The starting design was a 63-residue minibinder with two helices and three strands, modelled with its first strand lying alongside a strand of the target. That target was a blue (type 1) copper domain-containing protein from a Gemmatimonadota bacterium, and the sequence used may be one domain of it. All structures and effects on binding described here came from computational prediction, with none measured in a laboratory.

Target sequence: MRARLMIVPLAAAILACGGSSDSTAPGTGSTGGTGGTGGTTPVATTSVEMLNTSFTPRAIRVAPGATVTWTNSDGIAHNVTFAAAANVPASANFAAGSVALQMPAAAGTYAYSCTLHPGMSGTVTVQ

Starting binder sequence: GRIVRVRYRFPKTPENRRRLRALAEGRDDAFLEEMAAANPQWELVEARVDGDTLTLFFAERRR

The binder's R7 and R9 paired backbone to backbone with the target's A100 and S98. Around that pairing, the binder's V6 rested on the target's L101, Y8 on S91, F94 and V99, and P11 on A96 and G97. A target loop running from N87 to G97 supplied much of the surface, and its P89 was surrounded by the binder's V4, V6, N39, W42 and F58. Each design below carried one or two swaps in the binder and was compared with the baseline, the best design up to that point.

The first design changed R to H at position 7, in the first strand, where the arginine's backbone hydrogen-bonded to the target's A100. With this swap, the predicted affinity fell sharply. The model could no longer place the binder with confidence. Histidine can make the same backbone bond, so the known contact did not explain the loss.

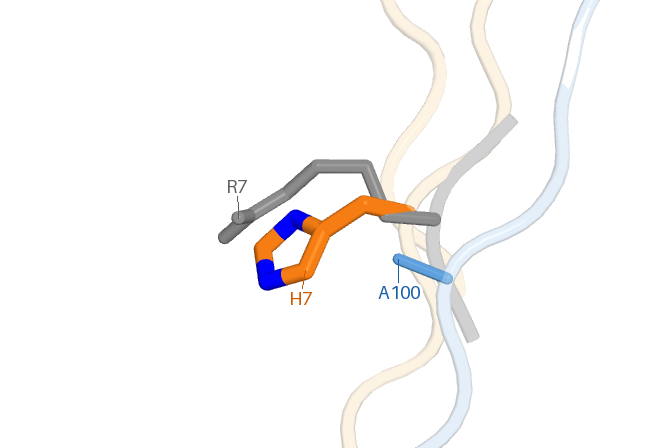
R to H at position 7 near the target's A100, with the variant laid onto the earlier pose, the old side chain gray, the new one orange and target residues blue. Each close-up shows one of several predicted models, with close polar atoms joined by dashes; the discussion ignores those that don't recur across predictions.

The next swap was V to S at position 6, whose valine lay against the target's P89 and L101. Judged against the baseline, the variant's modelled hold was far looser, and no reliable pose emerged. Valine favors strands and offers a nonpolar surface to both of those residues. The small, polar serine probably gave up both advantages.

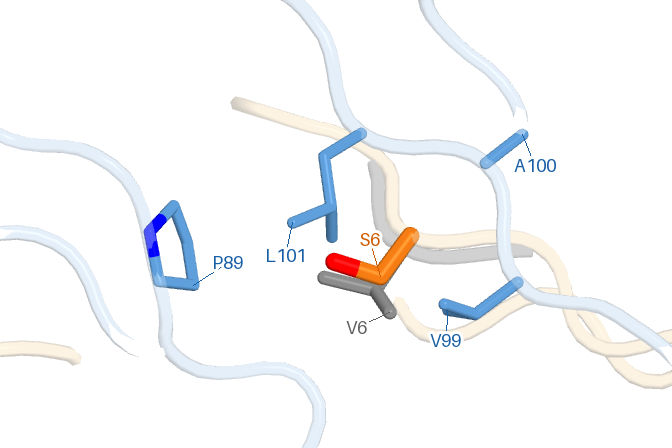
V to S at position 6, laid onto the earlier pose, with the target's P89, V99, A100 and L101.

Farther along the strand came R to E at position 9, where the backbone paired with the target's S98. The change was predicted to hurt binding badly. Again the binder had no dependable placement. The swap reversed a charge, but no salt bridge to the target had been seen here, so the cause remained uncertain.

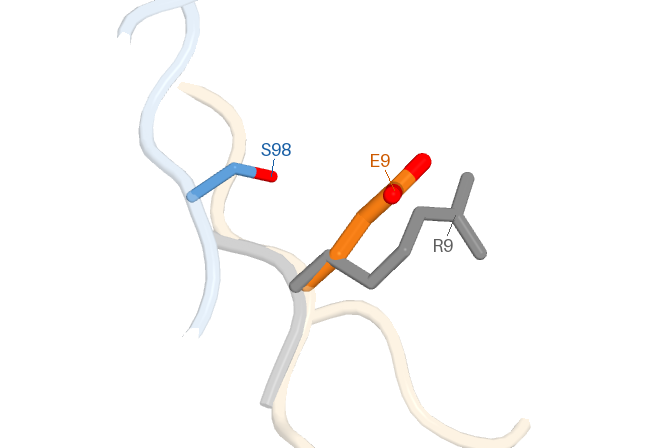
R to E at position 9, laid onto the earlier pose, beside the target's S98.

In the second strand, W to L at position 42 replaced a tryptophan that covered the target's N87 and P89. With leucine there, the computed affinity fell. The pose shifted, and the leucine reached P89 but not N87, while the binder's Q41 picked up the target's A84. The broad indole ring seemed to span this stretch of loop in a way the smaller side chain could not.

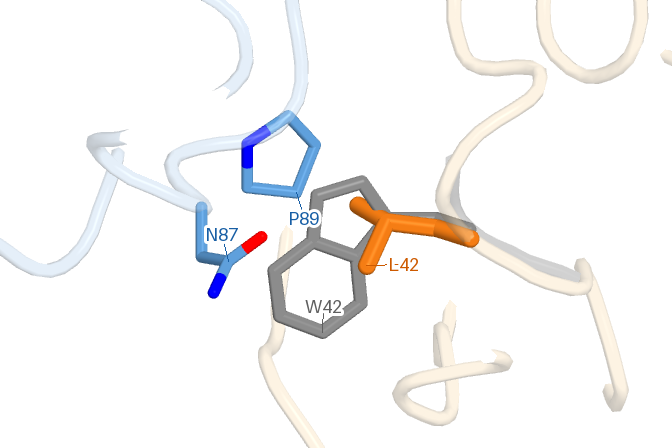
W to L at position 42 with the target's N87 and P89, the old binder laid onto the new pose.

Another design changed V to F at position 4, a first-strand residue in contact with the target's P89. Its predicted hold was looser than the baseline's. The phenylalanine touched the target's V88 as well as P89, and the binder's E34 settled against the target's N93, so added contact did not translate into a gain. The ring may have been too bulky for the crowded space around the proline.

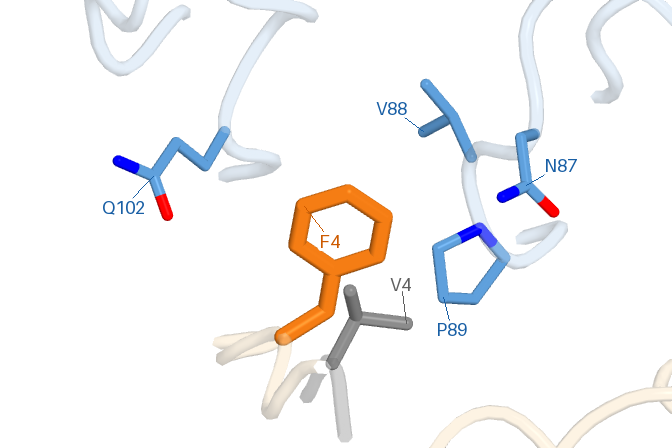
V to F at position 4 among the target's N87, V88, P89 and Q102.

In the second helix, E to Q at position 34 altered a glutamate that only grazed the target's N93. The change was predicted to help binding, and this design became the baseline. In a shifted pose, the glutamine lay against the target's A92 and hydrogen-bonded to the backbone of N93, although the binder's F58 lost touch with P89. Glutamine has the reach of glutamate but is neutral and can donate a hydrogen bond, which probably suited this uncharged stretch of loop.

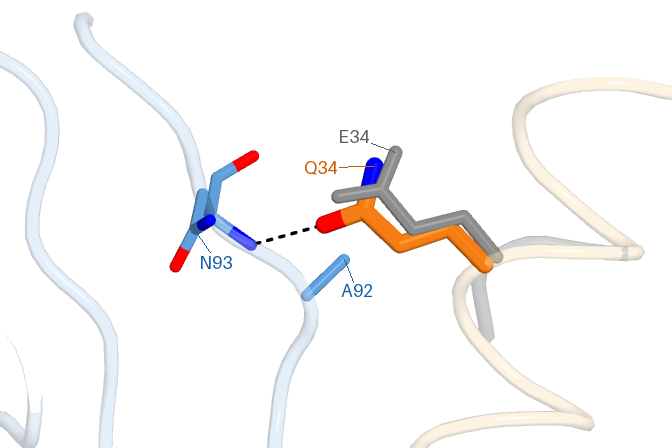
E to Q at position 34 with the target's A92 and N93, the old binder laid onto the new pose.

With Q34 in place, the next design combined R to D at position 7 and R to G at position 9, the residues paired with the target's A100 and S98. With both swaps, the expected affinity fell. Both backbone pairings survived, and the glycine's backbone made a further hydrogen bond to S98. Aspartate and glycine are poor strand formers, which may have mattered, but their effects could not be separated.

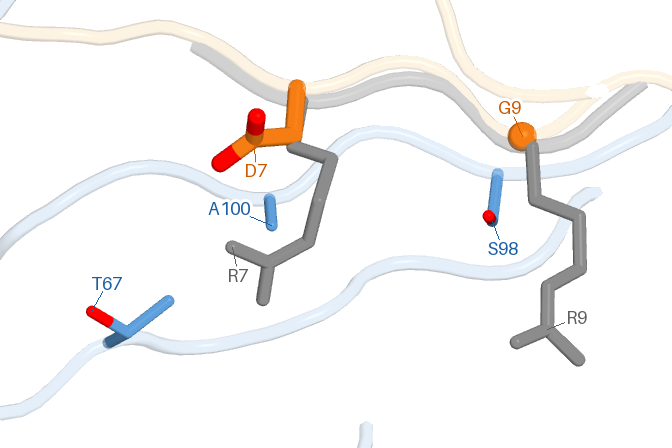
R to D at position 7 and R to G at position 9, with the target's T67, S98 and A100.

The swap of R to K at position 48 involved a second-strand residue with no consistent target contact. Judged against the baseline, the modelled hold was neither firmer nor looser. The pose moved, but lysine found no lasting partner either. Keeping a positive charge outside the interface apparently changed little, and the baseline stood.

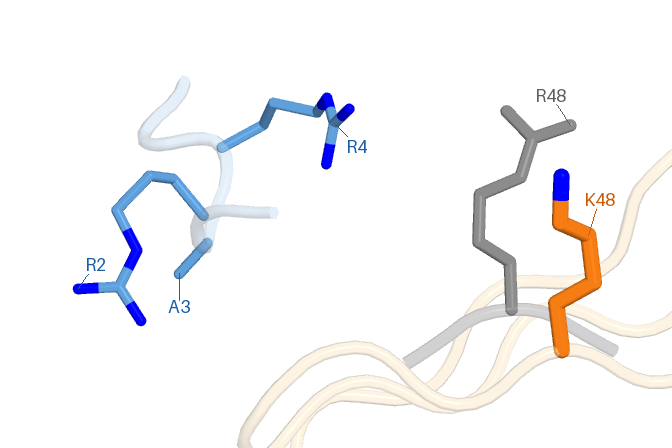
R to K at position 48 with the target's R2, A3 and R4.

In the third strand, E to D at position 60 shortened a side chain that hydrogen-bonded to the target's N87. The change hurt predicted binding. The aspartate made no stable contact, the pose shifted, and the binder's Q34 lost its contacts with the target's A92 and N93. Being one carbon shorter probably left the acid unable to reach N87, with nothing in this design taking over that bond.

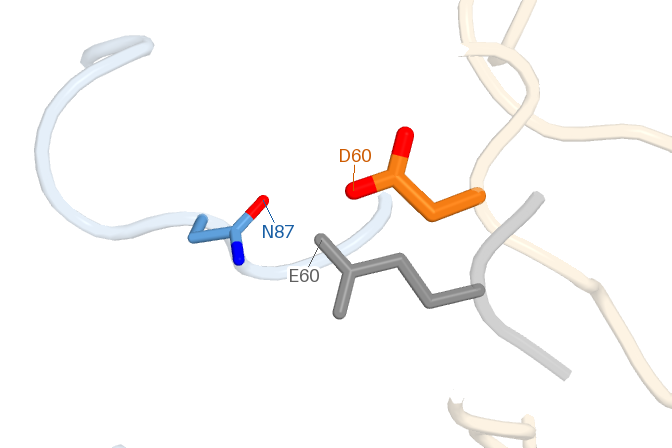
E to D at position 60 beside the target's N87.

At the binder's C-terminus, R to N at position 63 replaced a residue that did not regularly meet the target. With this swap, the computed affinity stayed about where it was, and the baseline was kept. The pose shifted, but asparagine was no more engaged than arginine, as might be expected at a free chain end.

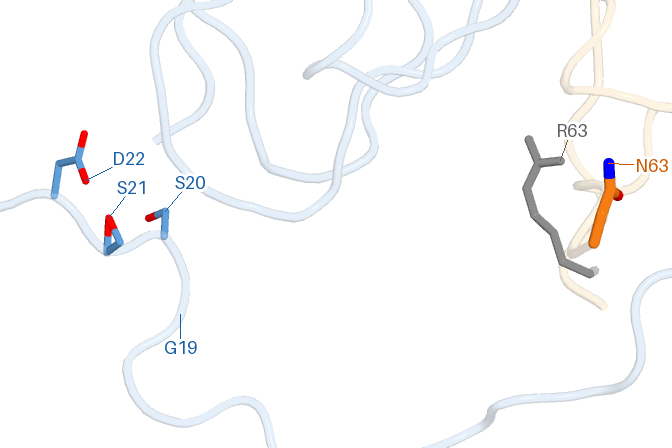
R to N at position 63 with the target's G19, S20, S21 and D22.

The following design joined R to Q at position 7 with N to H at position 39. The arginine paired with the target's A100, while the asparagine, in a binder loop, touched the target's P89 and A90 and hydrogen-bonded to the A90 backbone. The variant's predicted hold was far looser than the baseline's. Q7 kept the pairing and H39 kept its contacts with A90, but H39 no longer met P89. The binder's F31 and Q34 also came away from the target's A92, and Q34 lost its bond to N93. Histidine may have fitted the loop poorly, though either swap could have been responsible.

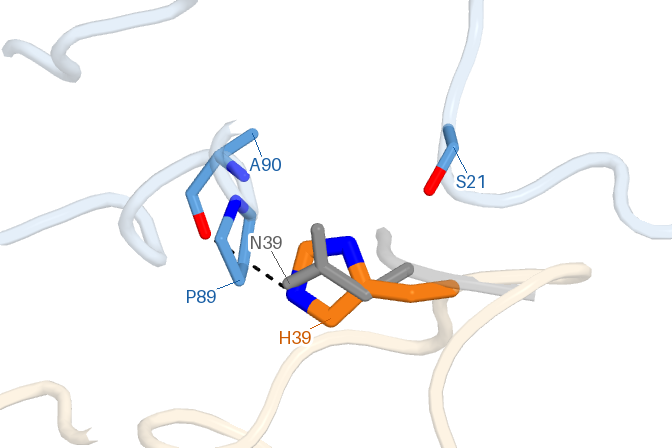
N to H at position 39 with the target's S21, P89 and A90.

Then came R to F at position 7 alone, again at the residue paired with the target's A100. The change was predicted to hurt binding severely. The backbone bond persisted in a shifted pose, the ring rested on A100, and the binder's Y8 and F58 gained contact with the target's S91 and P89, respectively. These contacts did not account for the loss, although the earlier histidine result also suggested that rings were poorly tolerated here.

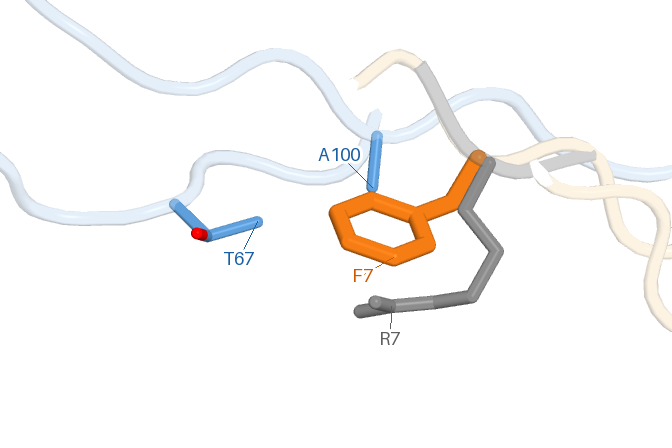
R to F at position 7 with the target's T67 and A100.

Another pair was M to A at position 35 and V to L at position 45. The methionine, in the second helix, lay against the target's S91 and A92, while the valine, in the second strand, had no regular target contact. With the two swaps, the predicted affinity rose, and both were carried into the baseline. A35 only brushed A92 and L45 stayed out of the interface, but the pose shifted, bringing the binder's Y8 onto the target's S91 and F58 back onto P89. Removing the methionine may have let the loop sit closer, though neither swap was tested alone.

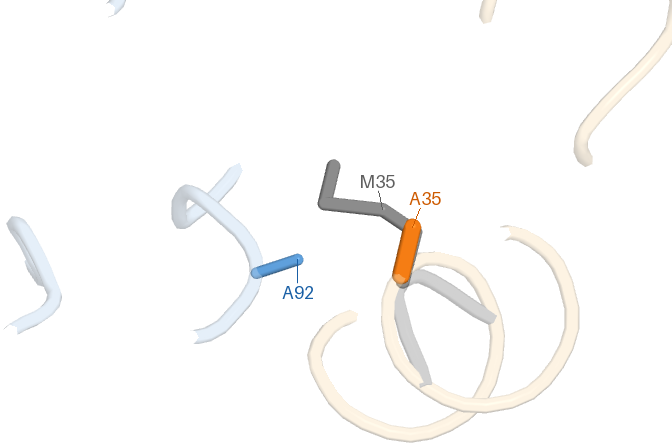
M to A at position 35 with the target's A92, the old binder laid onto the new pose.

On this baseline, R to I at position 7 replaced an arginine that both paired with the target's A100 and leaned against it. The modelled hold was essentially as firm as before, and arginine was retained. Isoleucine kept the backbone bond without the packing. Its strong preference for strands may have helped, but phenylalanine also favors strands, so a branched, ring-free shape or the changed baseline may have mattered too.

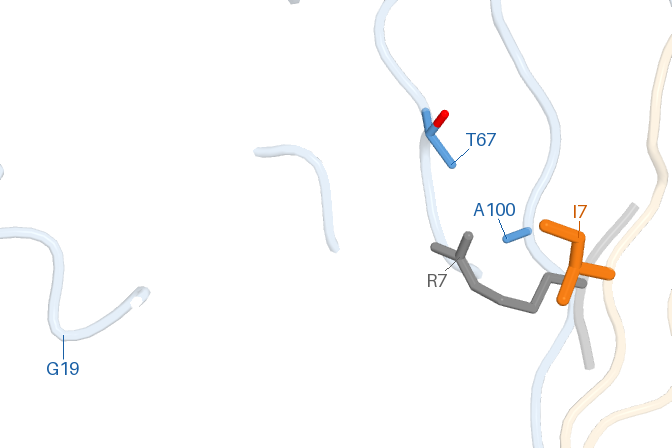
R to I at position 7 with the target's G19, T67 and A100.

Two third-strand swaps followed, F to Y at position 58 and E to D at position 60, where the old residues touched the target's P89 and hydrogen-bonded to its N87, respectively. Together they were neutral for predicted binding and were not kept. Tyrosine preserved the ring against P89. Aspartate again scarcely reached N87, but this time the binder's R62 hydrogen-bonded to it. That substitute bond may have offset the shorter acid, although the tyrosine and the different baseline could also have contributed.

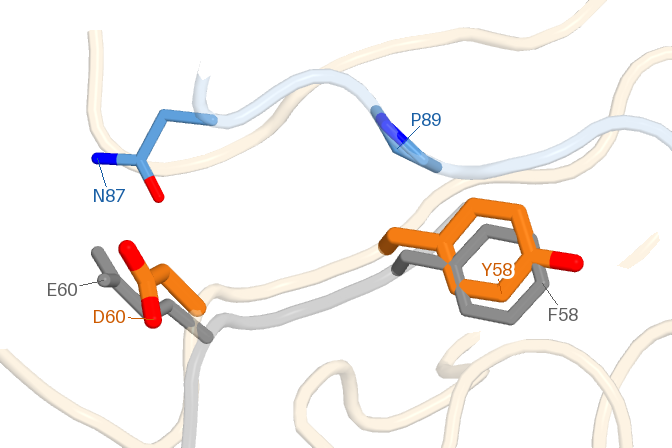
F to Y at position 58 and E to D at position 60, with the target's N87 and P89.

The swap of A to E at position 47 changed a second-strand residue with no lasting target contact. With glutamate there, the expected affinity was about unchanged, as alanine remained in the baseline. The new side chain found no steady partner, so its charge presumably had little bearing on the interface.

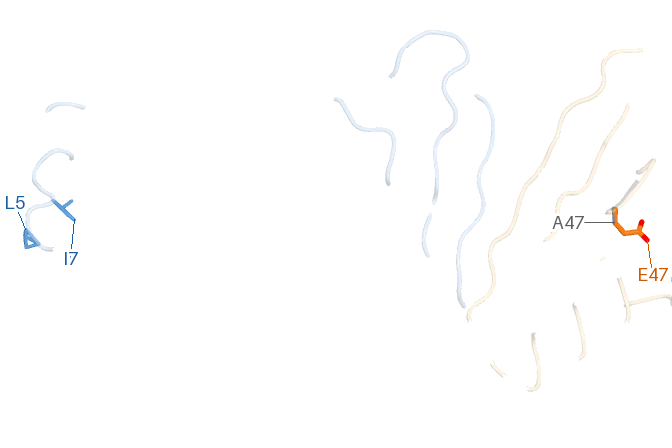
A to E at position 47 with the target's L5 and I7.

In the first helix, R to F at position 19 replaced an arginine that sat clear of the target. Judged against the baseline, the predicted hold was firmer, and the swap was kept. Phenylalanine made no steady target contact either, so the interface offered no explanation. An effect on the binder's own packing was possible but unconfirmed.

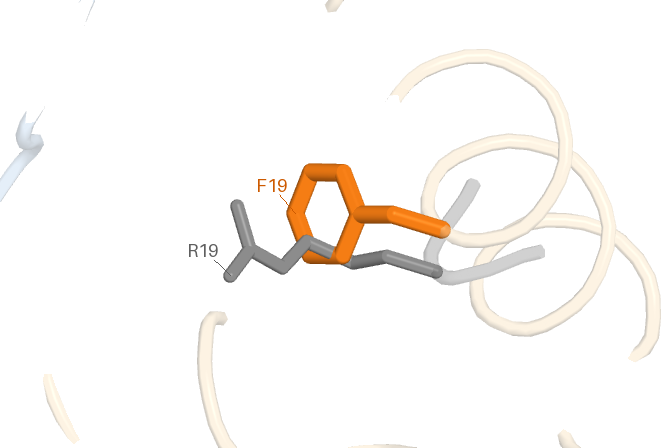
R to F at position 19, with no target residue close enough to be drawn.

That design was the best overall, carrying F19, Q34, A35 and L45. It was predicted to bind far better than the start, with a confidently modelled interface.

Final binder sequence: GRIVRVRYRFPKTPENRRFLRALAEGRDDAFLEQAAAANPQWELLEARVDGDTLTLFFAERRR

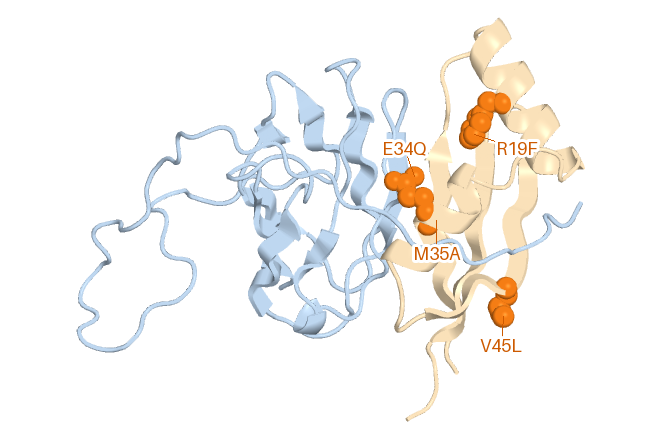
The whole final complex, with the target pale blue, the binder pale orange and the side chains that differ from the start as orange spheres.

Taken together, the predictions favored a binder that paired its first strand with the target's S98 and A100 while enclosing the neighbouring loop. In that strand they favored compact nonpolar valines at positions 4 and 6 against the target's P89, arginine at 9, and arginine or isoleucine at 7. Serine at 6, glutamate at 9 and a histidine or phenylalanine ring at 7 were the clearest things to avoid, and phenylalanine at 4 was also disfavored.

Around the target's N87 to A90, the favored binder residues were a broad tryptophan at 42, an aromatic ring at 58, asparagine at 39 and a side chain at 60 long enough to bond to N87. At the target's A92 and N93, the predictions preferred neutral glutamine to glutamate at binder position 34, supported in the final model by Y8 and F31. Alanine at 35 and leucine at 45 were favored only as a pair, and phenylalanine at 19 without a structural explanation. The swaps tried at binder positions 47, 48 and 63 made little predicted difference, and extra contacts alone were no guide to a better design.